How does a binder grip a surface where aromatic rings lie beside long, positively charged side chains? The rings favor close nonpolar company, while the charges need water or a polar partner. That is the problem posed by our target, a DUF1905 domain-containing protein, and we approach it with a nanobody. None of these binders has been made or assayed; both structures and binding effects are computed.

Here is the target: MIITFEAELWSWTARRADSWTFVSLPTDVSEEIRELPGPPRRGFGSLRVRVTVGDSTWATSIFPDKERSCYVLPVKRSIREAEAIEAGDVTTVRLELLD

And here is the starting nanobody: QVQLVESGGGLVQPGGSLRLSCAASGFTSTTFEVEAMGWFRQAPGQGLEAVAAIWINYPLTYYADSVKGRFTISRDNSKNTLYLQMNSLRAEDTAVYYCAAEEYSDVDPGLYKYYWGQGTLVTVSS

Modelled complex:
């Protein structure tokens, strides 16, 4: 399954200056992923994905976030620097579910 | 060699509390990294249910709906120990509880390894 969507980068900041940057998958896309037919999901509900943003492609996981009823995708600093994006920016995300 | 050793199971009355511990050791590979640690349970005649998890590198946790608000997962990084605080226990929480860990490969991004403890029995009964 391959999906493309636009999403805003947002940050989560700990009590220290440390922060994490995410995009949220749209809720309708997240629901479609949760309803996919197939073998039972392994582990704790995270899914491995291949992600393309701009010219960067990497493998990572998406994680369920029940408070937002969606999956969230971490966007590490090296990607943000390579693509010149930061929290508050909207970017196009291409996401391929890996089996 | 990765080892997960659970402790803290036992018999408790409904409404009571238990704290499970999982001591983790042997994560020495340089090509795999721990992504998650957590707890599964299996009640008699039932399949495995994911109970709670921490994604190690992110401020993200997971709880099954059946335990949310009653159970709390936490980790002591200095001791590499995972905890499950179980409050307001009910008969339906009776199960063997397994500590589990997921590692992903840095070199083969679709490749995961899973590790399981031997389990600890929790019985909630009058």
């Amino acid at each position: 399954m391959i999906i493309t969507f636009e999403a805003e980068l947002w940050s989560w900041t700990a009590r220290r200056a440390d922060s994490w940057t995410f995009v949220s998958l749209p809720t309708d896309v997240s629901e479609e992923i949760r309803e996919l037919p197939g073998p039972p999901r392994r582990g704790f509900g995270s899914l491995r994905v291949r992600v393309t943003v701009g010219d960067s492609t990497w493998a990572t996981s998406i994680f369920p976030d029940k408070e937002r009823s969606c999956y969230v995708l971490p966007v590490k600093r090296s990607i943000r620097e390579a693509e010149a994006i930061e929290a508050g920016d909207v970017t196009t995300v291409r996401l391929e579910l890996l089996d | 060699q990765v080892q997960l050793v659970e402790s803290g199971g036992g018999l408790v009355q409904p409404g009571g509390s238990l704290r499970l511990s999982c001591a983790a050791s042997g994560f020495t590979s340089t090509t795999f990294e721990v992504e998650a640690m957590g707890w599964f349970r299996q009640a008699p005649g039932q399949g495995l249910e994911a109970v709670a998890a921490i994604w190690i590198n992110y401020p993200l946790t997971y709880y099954a709906d059946s335990v949310k608000g009653r159970f709390t997962i936490s980790r002591d990084n200095s001791k590499n120990t995972l905890y499950l605080q179980m409050n307001s226990l009910r008969a339906e929480d009776t199960a063997v509880y397994y500590c589990a860990a997921e590692e992903y490969s840095d070199v083969d991004p679709g490749l995961y390894k899973y590790y399981w403890g031997q389990g600890t029995l929790v019985t909630v009964s009058s």

Numbering runs sequentially along each chain, with no antibody scheme. In the starting model, the binder's Ala36, Phe40, Ala53 and Trp55 gather around Phe44 on a target loop. CDR2 lies against the target's Trp12, Trp20, Phe22 and Phe63, while CDR3 meets target Arg48. Each mutant is made from the best design so far, which we'll call the template.

## Mutant 1: position 55

We check p.Trp55Phe in silico, and it looks like a binder upgrade. This CDR2 residue keeps its contacts with target Phe44, Phe63 and Pro64, giving up only Ser46. Perhaps the smaller ring fits more comfortably among those nonpolar neighbors. Phe55 enters the template.

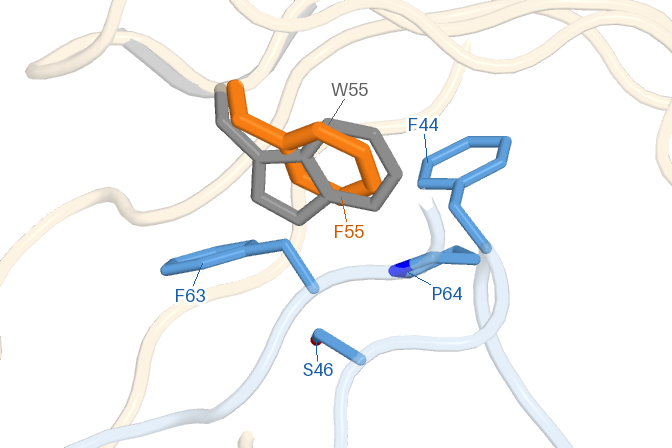
Here is p.Trp55Phe, with the old side chain gray, the new one orange, and target Phe44, Ser46, Phe63 and Pro64 blue. Each close-up shows one of several predicted models, with close polar atoms joined by dashes; only those that persist from model to model count as bonds in the text.

## Mutant 2: positions 55 and 114

For p.Phe55Leu + p.Tyr114Val, we'd expect much weaker binding than the template's. The binder can no longer be placed reliably. It loses one ring against target Phe44 and Phe63, and another, in CDR3, against Arg42 and Gly43. Either loss could matter.

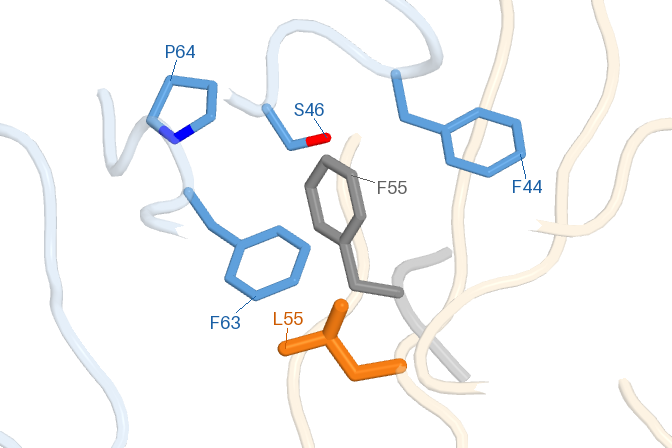
We see p.Phe55Leu beside target Phe44, Ser46, Phe63 and Pro64.

## Mutant 3: positions 60 and 114

The pair p.Leu60Phe + p.Tyr114Val weakens predicted binding. In CDR2, Phe60 meets target Phe22, Phe63 and Val72, just as leucine does. Val114, however, makes no lasting contact, and binder Tyr112 leaves target Arg48. A new contact between binder Glu102 and target Phe44 apparently doesn't compensate.

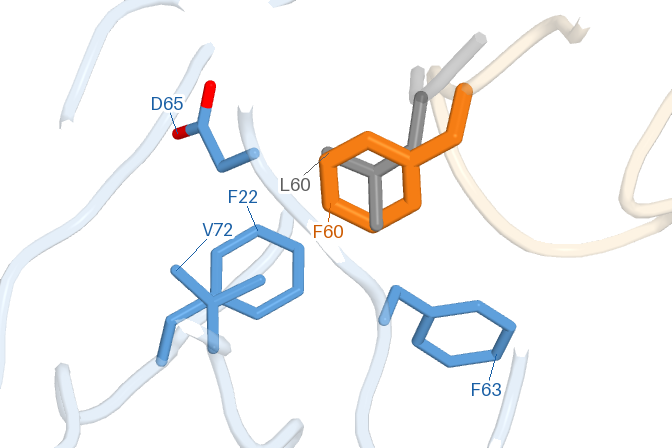
This is p.Leu60Phe with target Phe22, Phe63, Asp65 and Val72.

## Mutant 4: positions 102 and 109

Checked in silico, p.Glu102Leu + p.Pro109Glu looks like a major downgrade. The binding geometry becomes uncertain, so we reason from the template, where Pro109's backbone hydrogen-bonds to target Arg48. Glutamate might seem a natural partner for arginine, but removing proline may loosen CDR3. The accompanying loss of Glu102, which grazes the target's Phe44 loop, could also contribute.

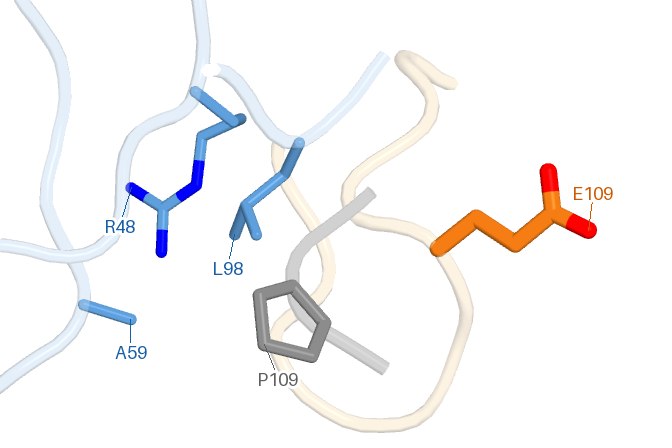
Laid onto the template's pose, p.Pro109Glu appears with target Arg48, Ala59 and Leu98.

## Mutant 5: positions 55, 112 and 114

For p.Phe55Leu + p.Tyr112Leu + p.Tyr114Thr, we'd expect binding far below the template's. No dependable complex emerges. The edits remove rings that rest against target Phe63, Arg48 and Arg42, respectively, and the smaller replacements may cover too little surface.

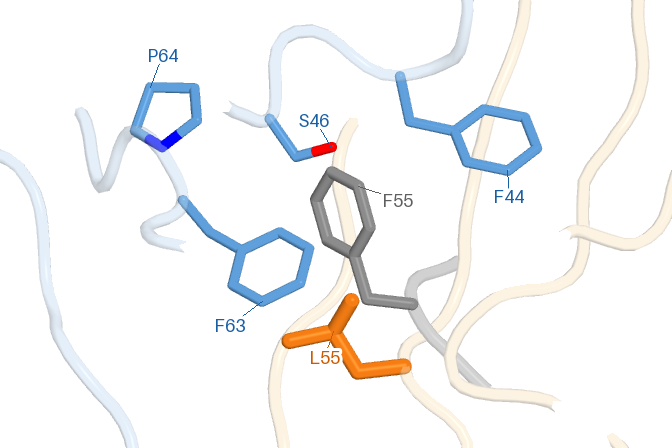
Target Phe44, Ser46, Phe63 and Pro64 are drawn around p.Phe55Leu.

## Mutant 6: positions 53 and 112

Together, p.Ala53Tyr + p.Tyr112Gln sharply weaken modelled binding. Both positions keep their target partners, Phe44 and Arg48, and some contacts even appear elsewhere. But binder Ala50 loses target Phe44, suggesting that a bulky tyrosine in CDR2 may disturb how that ring sits. We can't separate this from the glutamine's effect.

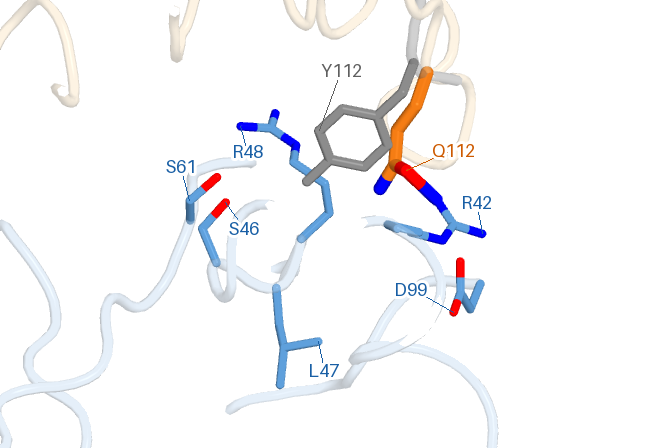
Here p.Tyr112Gln appears with target residues including Arg42, Ser46 and Arg48.

## Mutant 7: positions 33 and 52

On a computational check, p.Glu33Lys + p.Ala52Trp looks like an upgrade. Direct contacts don't explain it: position 33 in CDR1 has no stable partner, and framework position 52 only brushes target Phe44, before and after. The benefit may be indirect, since binder Tyr63 now rests against target Lys66 and binder Glu102 hydrogen-bonds to target Ser46. Both edits carry forward.

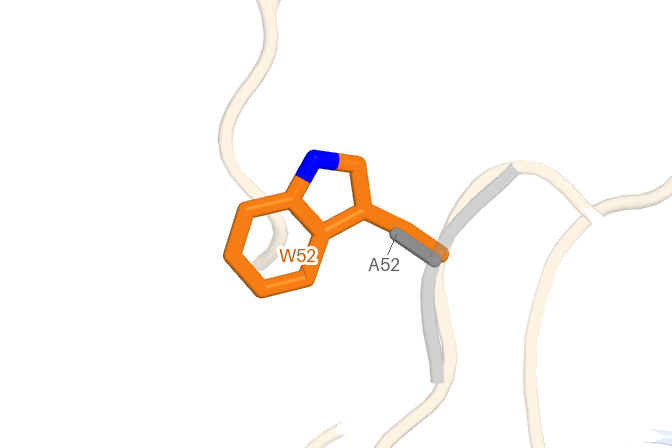
This view shows p.Ala52Trp, with no target residue close enough to draw.

## Mutant 8: positions 106, 108 and 112

For p.Asp106Leu + p.Asp108Asn + p.Tyr112Ile, we'd expect stronger binding than the template's. Of these CDR3 positions, only 112 consistently touches the target, and isoleucine keeps the contact with Arg48, plausibly along its hydrocarbon stem. Meanwhile, binder Glu102 trades its hydrogen bond to target Ser46 for one to the Phe44 backbone, and settles against that residue. No single edit can take the credit, and all three join the template.

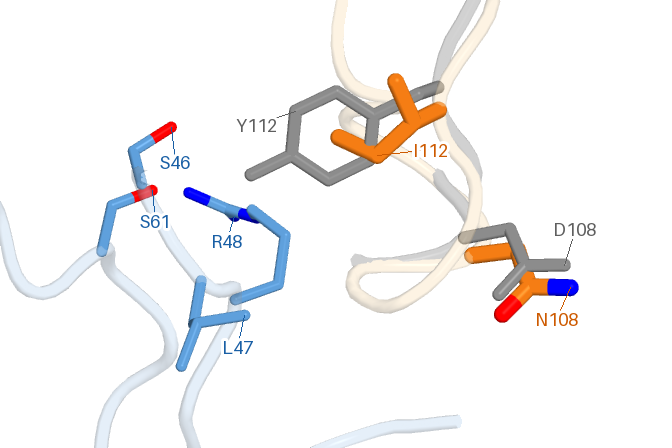
We see p.Tyr112Ile + p.Asp108Asn with target Ser46, Leu47, Arg48 and Ser61.

## Mutant 9: position 104

On its own, p.Tyr104Lys greatly weakens predicted binding. The CDR3 tyrosine lies against target Arg48, and an aromatic face suits arginine's flat, charged tip. Lysine still reaches it, but brings a positive charge close to another. Repulsion and the missing ring are the likely costs. Binder Phe55 also loses target Ser46, a contact the template has by now regained.

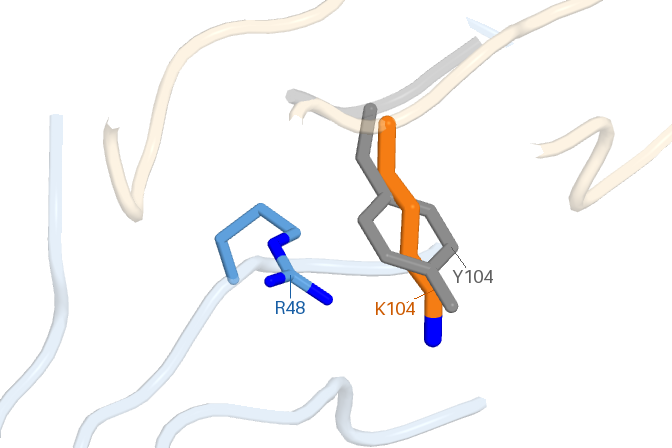
Here is p.Tyr104Lys next to target Arg48.

## Mutant 10: positions 55 and 110

We check p.Phe55Met + p.Gly110Phe in silico and see a steep downgrade. The model offers no trustworthy placement. Flexible methionine may substitute poorly for a ring among the target's phenylalanines. And CDR3's Gly110, which skims target Arg48, Leu98 and Asp99, may leave little room for a large side chain.

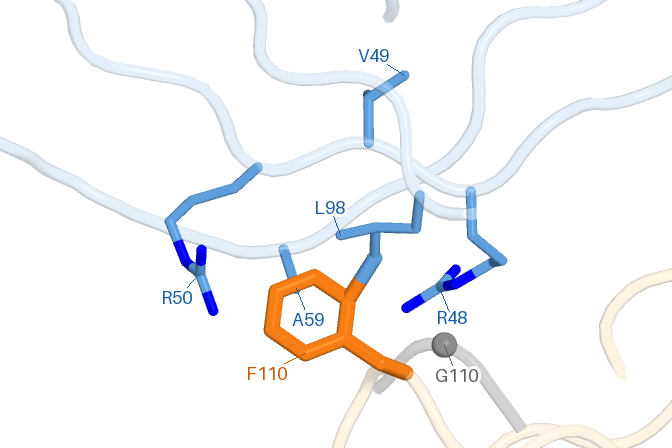
This is p.Gly110Phe with target Arg48, Val49, Arg50, Ala59 and Leu98.

## Mutant 11: positions 50, 55 and 109

For p.Ala50Phe + p.Phe55Asn + p.Pro109Asn, we'd expect much weaker binding. The mutant's orientation is unresolved, leaving several suspects: framework bulk beside target Phe44, a polar amide in a nonpolar patch, and a less rigid CDR3 near target Arg48.

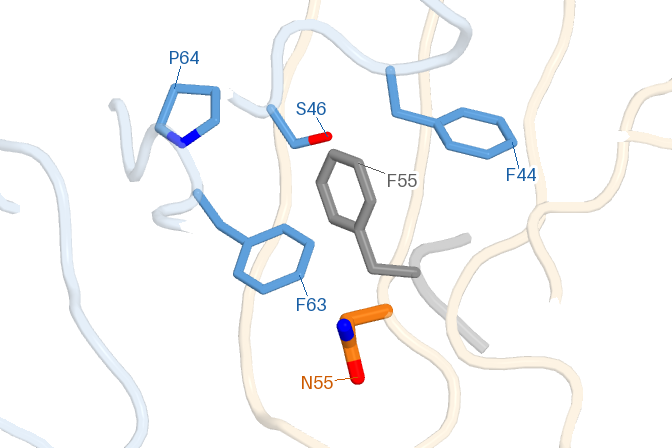
We see p.Phe55Asn among target Phe44, Ser46, Phe63 and Pro64.

## Mutant 12: positions 100, 109 and 110

The CDR3 edits p.Ala100Trp + p.Pro109Val + p.Gly110Met substantially weaken computed binding. Locally, things look fine: Val109 keeps the backbone bond to target Arg48, Met110 reaches target Leu98 and Asp99, and Trp100 adds target Gly43. Yet target Phe44 loses both its contact with binder Ala36 and its hydrogen bond with binder Glu102. The added bulk may be displacing that loop.

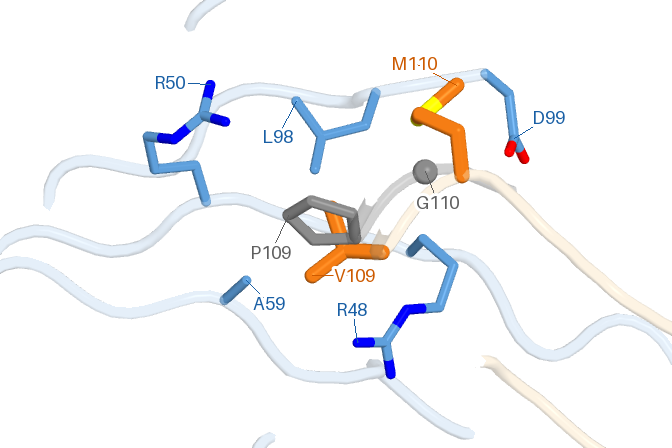
Here p.Pro109Val + p.Gly110Met appears with target Arg48, Arg50, Ala59, Leu98 and Asp99.

## Mutant 13: positions 35, 55 and 104

Checked computationally, p.Glu35Asp + p.Phe55Leu + p.Tyr104Phe looks like a large downgrade. With no convincing bound arrangement, we can only infer why. CDR1's Glu35 hydrogen-bonds to target Ser61, and aspartate may fall short. The binder also loses the ring at 55 and a hydroxyl near target Arg48.

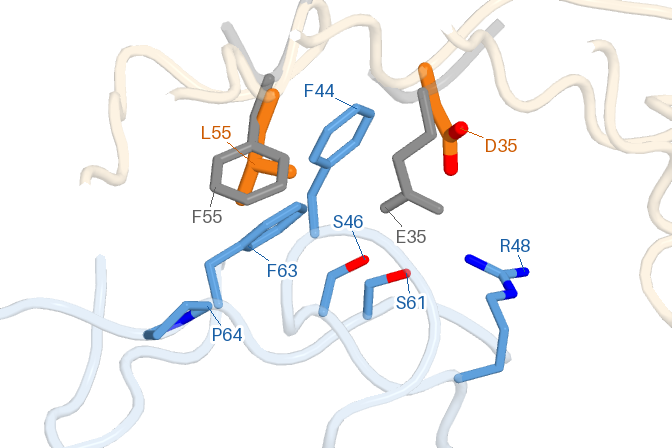
Overlaid on the template's pose, p.Phe55Leu + p.Glu35Asp is shown with target residues including Phe44, Ser61 and Phe63.

## Mutant 14: positions 55 and 114

For p.Phe55Tyr + p.Tyr114Gly, we'd expect binding on par with the template's. Tyr55 keeps target Phe44, Phe63 and Pro64, drops Ser46, and adds a hydrogen bond to the Phe44 backbone. Binder Tyr114 by now only grazes target Arg42 and Gly43, so removing it may cost little, although the edits could also be offsetting each other. The template stays.

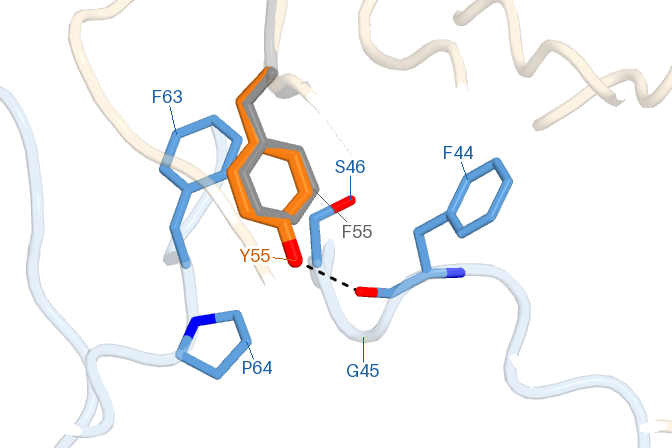
This is p.Phe55Tyr with target Phe44, Gly45, Ser46, Phe63 and Pro64.

## Mutant 15: positions 53, 104 and 112

Combining p.Ala53Trp + p.Tyr104Gln + p.Ile112Trp severely weakens predicted binding. The nanobody finds no well-defined seat. Tryptophans may crowd target Phe44 and Arg48, while glutamine takes away the ring that position 104 presents to that arginine.

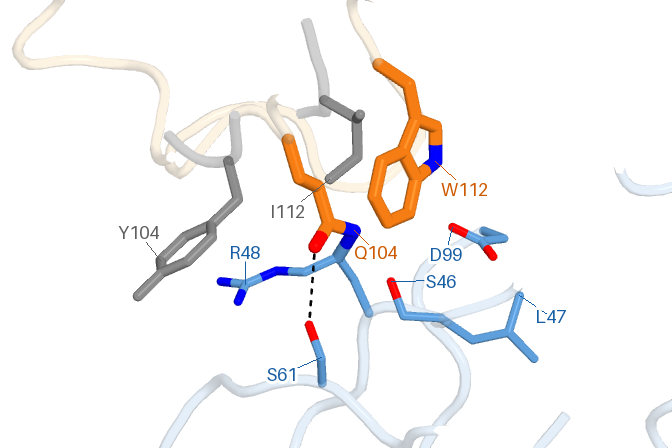
We see p.Ile112Trp + p.Tyr104Gln with target Ser46, Leu47, Arg48, Ser61 and Asp99.

## Mutant 16: positions 104, 112 and 114

In silico, p.Tyr104Thr + p.Ile112Leu + p.Tyr114Asn looks like a downgrade. Thr104 and Leu112 still touch target Arg48, while Asn114 has no consistent partner. Elsewhere, binder Ala50 loses target Phe44, binder Phe55 loses target Ser46, and binder Glu102 loses its hydrogen bond. Reshaping CDR3 seems to loosen the hold on the neighboring target loop.

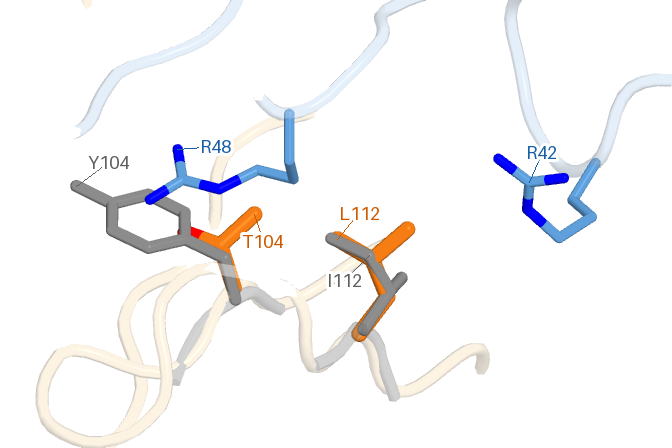
Here is p.Ile112Leu + p.Tyr104Thr beside target Arg42 and Arg48.

## What the target asks of a binder

The best design is mutant 8, carrying p.Glu33Lys + p.Ala52Trp + p.Trp55Phe + p.Asp106Leu + p.Asp108Asn + p.Tyr112Ile. Its interface is modelled with confidence, and it is predicted to bind far better than the start.

Here is its sequence: QVQLVESGGGLVQPGGSLRLSCAASGFTSTTFKVEAMGWFRQAPGQGLEAVWAIFINYPLTYYADSVKGRFTISRDNSKNTLYLQMNSLRAEDTAVYYCAAEEYSLVNPGLIKYYWGQGTLVTVSS

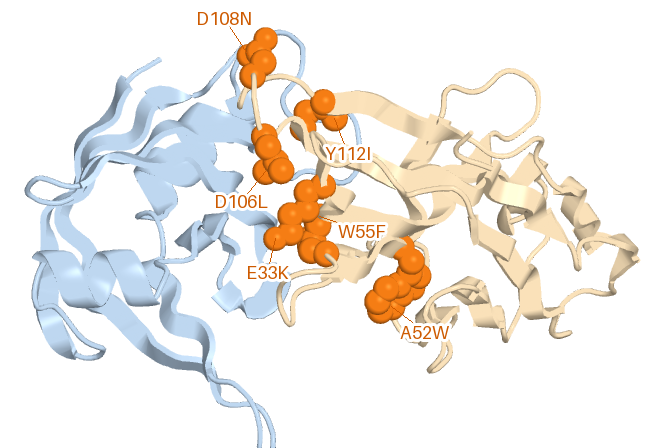
The whole complex shows the target in pale blue and the binder in pale orange, with side chains changed from the start as orange spheres.

The predictions favor a cradle for target Phe44, built from binder Phe40 and alanines at 36, 50, 53 and 100. At binder position 55, they prefer phenylalanine to tryptophan, with tyrosine a plausible alternative. Binder Tyr58, Pro59 and Leu60 cover the target's aromatic strands.

Around target Arg48, they favor the binder's aromatic Tyr104, nonpolar Ile112 and a backbone hydrogen bond from Pro109. Polar links complete the model, joining binder Glu35 to target Ser61, binder Glu102 to the target Phe44 backbone, and binder Asp65 to target Lys66.

The clearest thing to avoid is lysine at 104, facing the target's arginine. Every mutant that removes the ring at 55, replaces Pro109, or enlarges 50, 53, 100 or 110 also fares far worse, though always alongside other edits. So the predictions favor a binder that meets rings with rings, keeps positive charge away from target Arg48, and leaves target Phe44 room to sit.